# Mutating a nanobody against an IrrE N-terminal-like domain

The surface this nanobody covers is mostly helical, formed by the target's N-terminal tail, the helix that follows it and residues from farther along the chain. It mixes charged side chains with aromatic and aliphatic ones. The target is an IrrE N-terminal-like domain-containing protein from Eubacteriales, and the sequence may be a single domain of it.

Target: MIPTDKLEFICRKCHIIKEFAPLPESILGYYYCDGNYYVILINESIRDDEKLYRCVLAEEIGHYRTTIGDITPRKYMCYRDRLTVDKKEHLALRWATDFMVPTGMLIDTLREWLQPTLDGLVEYFQVTKEFMLHKLRFMSKQNCLWDIDGKRSLYLANFPSVHIYERI

Starting nanobody: QVQLQESGGGLVQAGGSLRLSCAASGSISSIDLMGWYRQAPGKLRELVAAIDSDGVLEYADSVKGRFTISRDNAKNTVYLQMNSLKAEDTAVYYCNAFRLRGSGADDYWGQGTQVTVSS

Folding the sequences together gives this model.
């Protein structure tokens, strides 16, 4: 499980202003750059929902991190909203799920468990069920079969159905 | 690959002191953050103190003024000086090293050292 202070460290290290704000109910988090500042707003309504807060903050940092290699002058970086919404959300969410649920740690956890369950993964990584499903979907697009311990494999070809198979 | 070895835990009376040490070895270049976490039975692991590569310190509110984190770069070792210990400080203390990558992170943990504070 990645501790929450690591997300907050990234904000401090990268000079990202993080604030809780009274956002509309349909908006849990918001990332923007005004040419001078990087800002993440988190809906104050989720302040006490630790799992949801962790996932939302990770995704907003994902928006920041997926632009970090862009050499566009900072003033013009705020206009990258011209990217398709689907591509922008995909890159940010992929970064966030890889950060909060590292593939190596996920496989290590499956190796330790006799009877792994989705609810068990959610509780171990302290993320929402929806967030864990996003991680597994990204993994399914990389490979349909993931080795656990040389005898068992995680089978994702029928996602959202998830199976552990024993090899012969 | 980074290996972390904790030492200095043990049994101490309330009001006493302990000093924890964490020696880092292996691929230790460019570690961004090192620190101490603790876990009491039935609780989640929580931050105690951290120091980053620039020397910036962070403490949990519950230990401010009592605990001090420091680093010896020559030995690749971080220390936690714990003073005025309370029963609520009883936990397994874990050393942690963290390195931020472009698309992920390296997060290394020690095996833990028990600190027990008796009344």

All structures and outcomes here are computed, and none has been checked by experiment. Numbering is sequential along each chain and follows no antibody scheme. Each design is one binder mutation made on the template, the best design so far.

## Design 1: Phe98Tyr

Relative to the template, Phe98Tyr makes the predicted interaction much weaker. Phe98, in CDR3, rests against the target's Lys6, Phe9 and Phe99, and with tyrosine the complex has no reliable model. The added hydroxyl may be hard to fit or to satisfy among these side chains. The starting sequence remains the template.

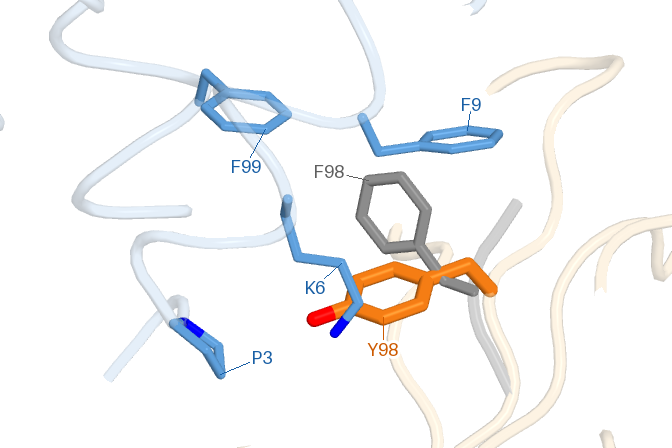
Phe98Tyr laid onto the template's pose near target Pro3, Lys6, Phe9 and Phe99, with the old side chain gray, the new one orange and target residues blue. In every panel, a dashed line is a polar contact in that particular model; a bond that most other predictions lack is treated as absent in the text.

## Design 2: Phe98Leu

Adding Phe98Leu to the binder should make binding weaker. Leucine keeps the position hydrophobic but offers no flat ring to target Lys6, Phe9 and Phe99, and the binding geometry becomes uncertain. Together with the tyrosine result, this suggests that shape matters as well as hydrophobicity. Phe98 stays.

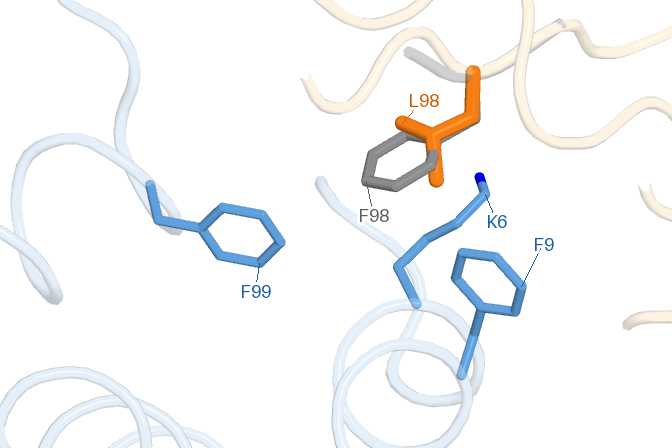
Phe98Leu superimposed on the template's pose, with target Lys6, Phe9 and Phe99.

## Design 3: Asp107Thr

Applied to the template, Asp107Thr strongly disfavors binding in the prediction. Asp107, in CDR3, touches target Ile2 and forms a salt bridge with target Lys6. Neutral, branched threonine cannot reproduce that pairing, which may be why the binder finds no clear placement. The mutation is dropped.

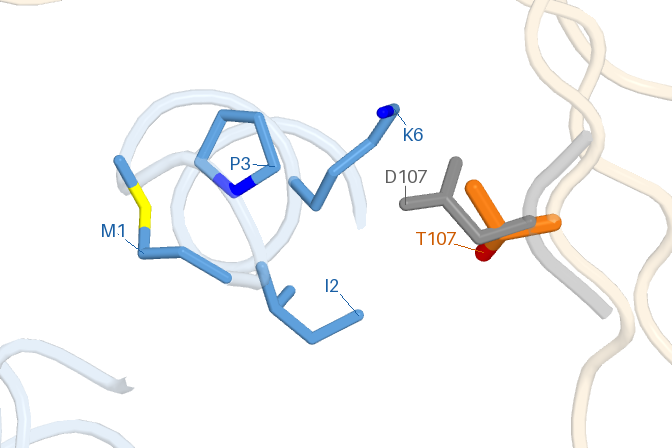
Asp107Thr laid onto the template's pose beside target Met1, Ile2, Pro3 and Lys6.

## Design 4: Asn96Glu

Asn96Glu is logged as likely to bind far more loosely than the template. Asn96, at the base of CDR3, hydrogen-bonds to target Lys6, and the glutamate variant gives no dependable pose. An acid might seem a natural partner for lysine, but this one is longer than asparagine and may crowd a site already served by the binder's Asp107. Asn96 is retained.

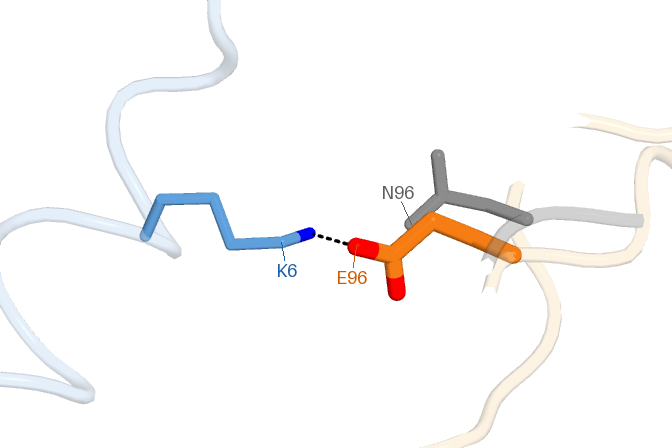
Asn96Glu with target Lys6.

## Design 5: Ile31Phe

Ile31Phe is flagged as a possible affinity gain. Neither side chain at this CDR1 position makes steady contact with the target, so the changes lie elsewhere. The binder's Phe98 now reaches target Ile10, and its Ser103 gains a backbone hydrogen bond with target Trp95, while its Asp54 loses a salt bridge to target Lys13.

The larger ring may shift how the loops sit, though the contacts do not establish a mechanism. This design becomes the template.

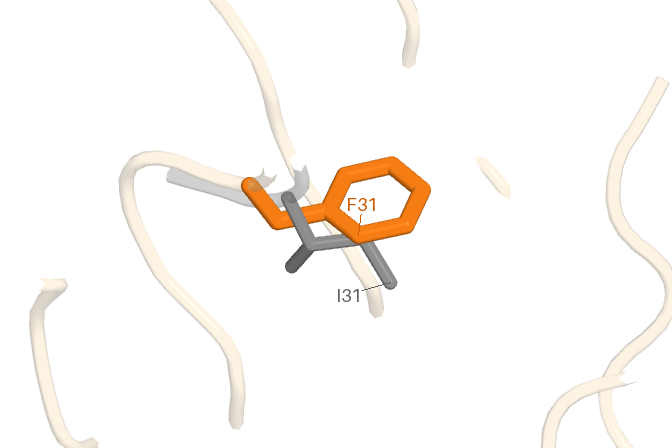
Ile31Phe, with no target residue close enough to be drawn.

## Design 6: Phe98Asn

Set against the template, the Phe98Asn variant is predicted to be far inferior. The phenylalanine here lies against target Lys6, Phe9, Ile10 and Phe99. A small polar amide is poorly suited to covering that largely nonpolar surface, and no trustworthy complex emerges. The template keeps Phe98.

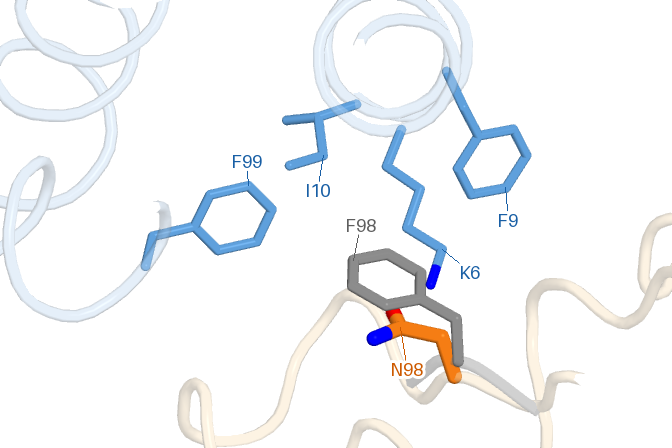
Phe98Asn placed on the template's pose among target Lys6, Phe9, Ile10 and Phe99.

## Design 7: Leu100His

Leu100His makes the modelled interaction much weaker than the template's. Leu100, in CDR3, leans on target Ile10, and with histidine the pose is unresolved. The rigid, polar ring may give up that hydrophobic contact without offering a negative charge to the nearby target Arg65. The mutation is discarded.

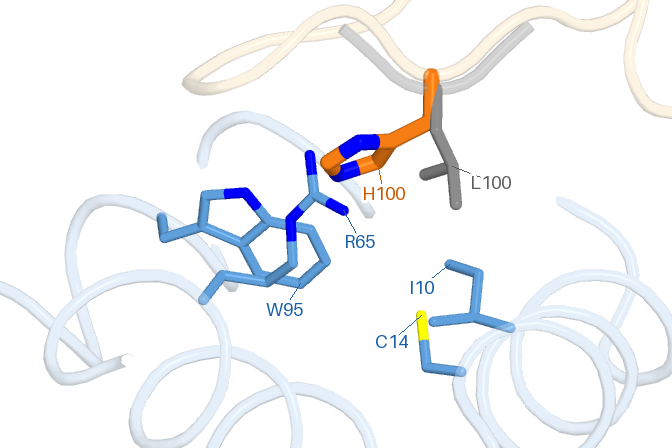
Leu100His overlaid on the template's pose near target Ile10, Cys14, Arg65 and Trp95.

## Design 8: Asp32Arg

With Asp32Arg, binding is expected to be much weaker. In this template Asp32, in CDR1, contacts target Phe9 and forms a salt bridge with target Lys13. Arginine puts a bulky positive group where a compact acid sat, probably suiting neither neighbor, and the binder cannot be placed with confidence. Asp32 stays.

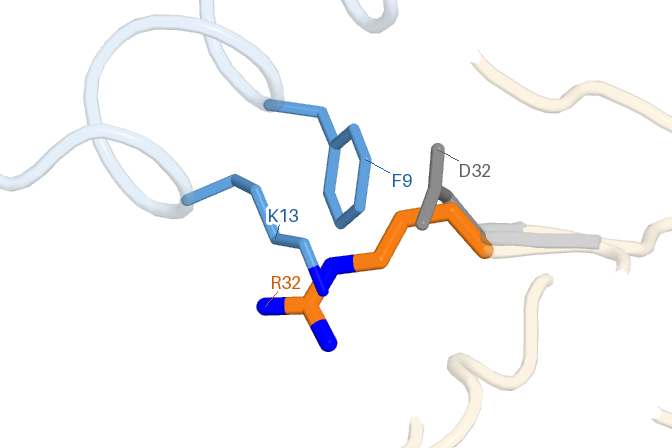
Asp32Arg laid onto the template's pose beside target Phe9 and Lys13.

## Design 9: Leu100Glu

Applied to the template, Leu100Glu is predicted to favor binding. The position trades its contact with target Ile10 for a salt bridge to target Arg65 and contact with target Phe99. Glutamate plausibly succeeds where histidine does not because its flexible chain can lie along the ring while delivering a negative charge to the arginine.

The wider interface rearranges too. The binder's Tyr37 gains a hydrogen bond to target Lys6, and its Asp52 and Asp54 both pair with target Lys13. Binder Asp52 lets go of target Arg12, binder Phe98 of target Phe9, and binder Leu44 of target Gln126. The new template carries Ile31Phe/Leu100Glu.

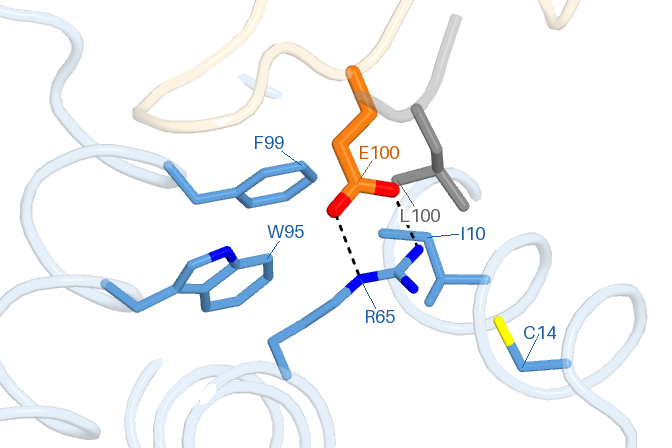
Leu100Glu with target Ile10, Cys14, Arg65, Trp95 and Phe99.

## Design 10: Asp52Leu

The entry for Asp52Leu reads as a binder likely much looser than the template. Asp52, in CDR2, sits against target Phe9 while pairing with target Lys13. Leucine could suit the ring but cannot form the salt bridge, and the model settles on no reliable arrangement. Charge appears to count for more here than extra hydrophobic surface, and Asp52 is kept.

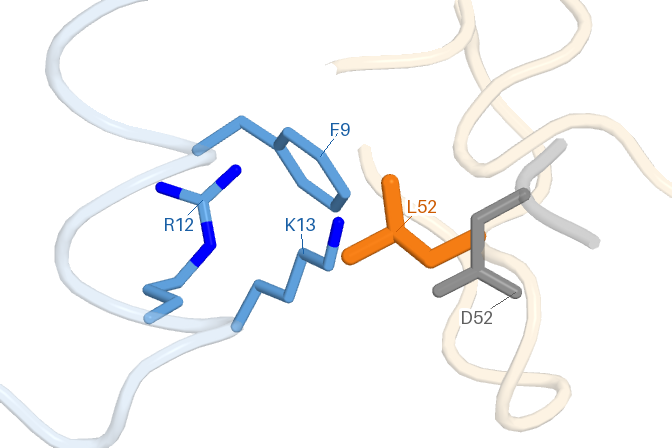
Asp52Leu near target Phe9, Arg12 and Lys13.

## Design 11: Asp32Ser

Asp32Ser raises a flag for a large possible affinity loss. In the present template, Asp32's steady contact is with target Phe9 alone, yet serine leaves the pose in doubt. As with arginine, the cause may be the loss of a compact negative group near the target's basic helix. The template is unchanged.

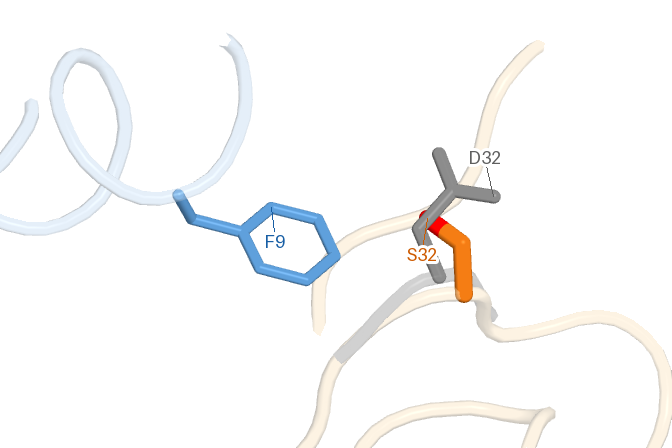
Asp32Ser superimposed on the template's pose beside target Phe9.

## Design 12: Phe98Leu

Compared with the current template, Phe98Leu is computed to bind far less well. Phe98 now contacts target Lys6 and Phe99, and leucine again yields no convincing complex. Even without its earlier contact with target Phe9, the ring seems necessary to fill this site. It stays in place.

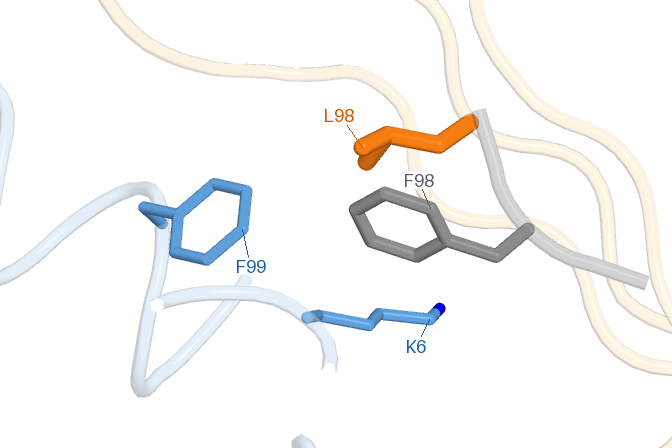
Phe98Leu with target Lys6 and Phe99.

## Design 13: Asp32Gly

Relative to the template, Asp32Gly greatly weakens the predicted interaction. Glycine removes the side chain that meets target Phe9, and the docking becomes uncertain. Large, small and absent side chains have now all fared poorly here, which points to aspartate's particular size and charge. Asp32 is retained.

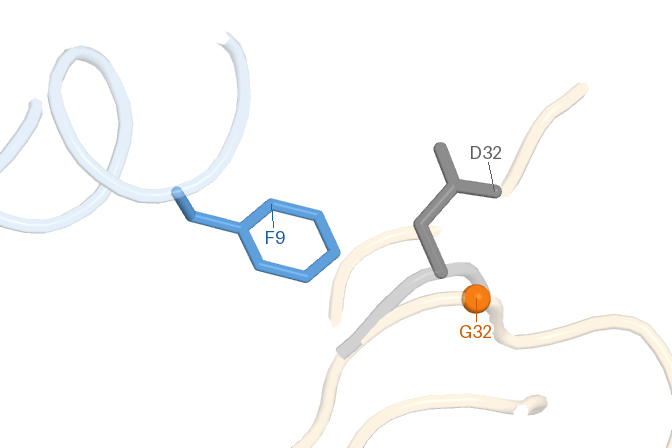
Asp32Gly laid onto the template's pose beside target Phe9.

## Design 14: Gly104Ser

Adding Gly104Ser should make binding much weaker. Gly104, in CDR3, only grazes target Asp98 and Phe99, but with serine there is no well-defined pose. So slight a contact does not explain the loss. The loop may need glycine's backbone freedom, or may have no room for a side chain. The mutation is not kept.

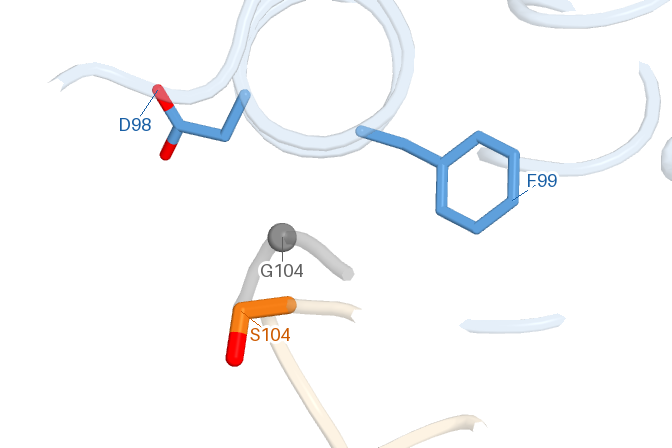
Gly104Ser near target Asp98 and Phe99.

## Design 15: Gly104Tyr

On the same template, Gly104Tyr is predicted to disfavor binding strongly. A ring could in principle turn glycine's faint contact with target Phe99 into aromatic stacking, but no credible complex is modelled. If serine is already too much for this turn, tyrosine would be too. Gly104 stays.

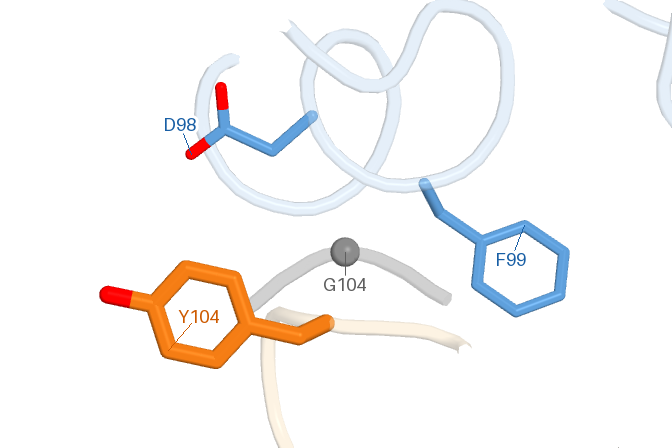
Gly104Tyr near target Asp98 and Phe99.

## Design 16: Gly104Leu

Gly104Leu goes down as likely far looser than the template. An aliphatic side chain beside target Asp98 and Phe99 also leaves the binder without a dependable placement. Since polar, aromatic and aliphatic replacements behave alike, the likely problem is having any side chain at all. The template is unchanged.

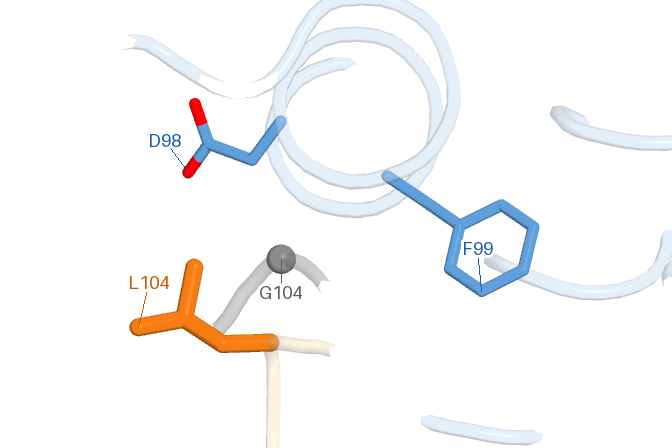
Gly104Leu near target Asp98 and Phe99.

## Design 17: Asp107Glu

Asp107Glu is flagged for a possible large drop in affinity. Glutamate keeps the contact with target Ile2 and the salt bridge to target Lys6, and it also touches target Pro3, so the contacts do not account for the result. Read alongside threonine, it suggests that the site needs both aspartate's charge and its short reach. Asp107 is retained.

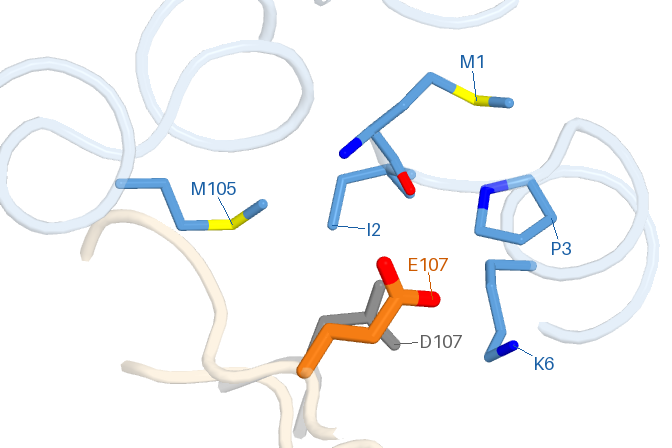
Asp107Glu with target Met1, Ile2, Pro3, Lys6 and Met105.

## Design 18: Gly102Arg

Set against the template, the Gly102Arg variant shows superior predicted binding. Both glycine and arginine at this CDR3 position merely brush target Trp95, so direct contact does not explain the gain. An effect on loop shape or overall charge is possible. The mutation is carried forward.

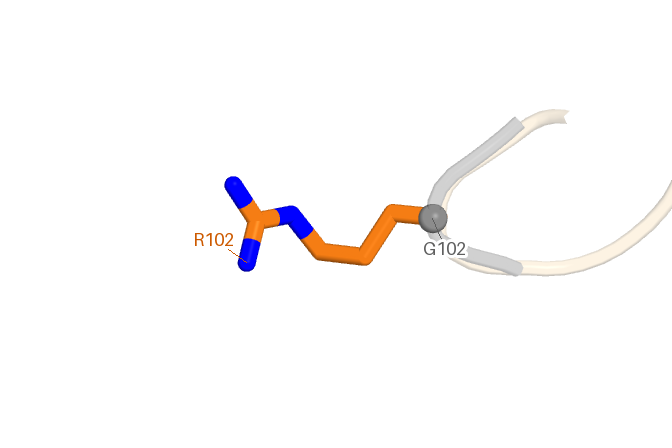
Gly102Arg, with no target residue near enough to be shown.

## What the target wants from a binder

The best design is Ile31Phe/Leu100Glu/Gly102Arg. It has a confidently modelled interface and is predicted to bind far better than the starting nanobody.

Final nanobody: QVQLQESGGGLVQAGGSLRLSCAASGSISSFDLMGWYRQAPGKLRELVAAIDSDGVLEYADSVKGRFTISRDNAKNTVYLQMNSLKAEDTAVYYCNAFRERRSGADDYWGQGTQVTVSS

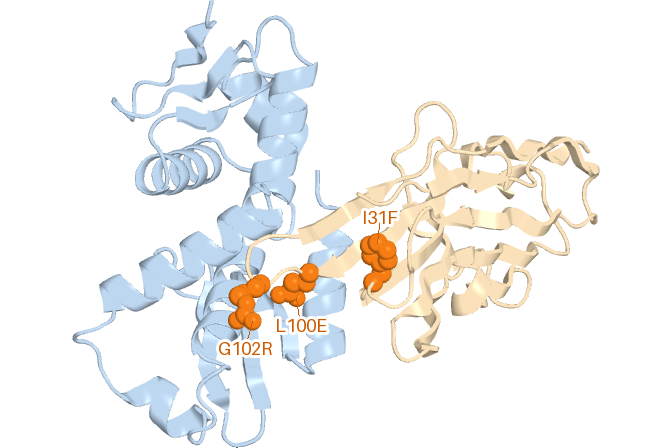
The whole final complex, with the target pale blue, the binder pale orange and the Ile31Phe/Leu100Glu/Gly102Arg side chains as orange spheres.

The predictions favor a closely fitted site around target Lys6, built from the binder's Asn96, Phe98 and Asp107 and supported by its Leu33 and Tyr37. Position 98 does best with a plain phenyl ring, which also meets target Phe99. Positions 96 and 107 do best with a short amide and a short acid, respectively.

Around this core, the models favor acids facing the target's basic residues. The binder's Asp52 and Asp54 pair with Lys13, its Glu58 with Arg12 and its Glu100 with Arg65, while its Asp32 and Asp52 lie against target Phe9. Further contacts, untested by mutation, link binder Ser103, Ala105 and Trp109 to target Asp98, Phe99 and Pro3, respectively. Phe31 and Arg102 are favored in the binder too, apparently for indirect reasons.

The predictions argue against replacing the binder's Phe98, Asp32, Asp52 or Asp107, against histidine at 100 and against any side chain at 104. Nor is charge matching enough by itself: glutamate is favored at 100, near target Arg65, but strongly disfavored at 96 and 107, beside target Lys6.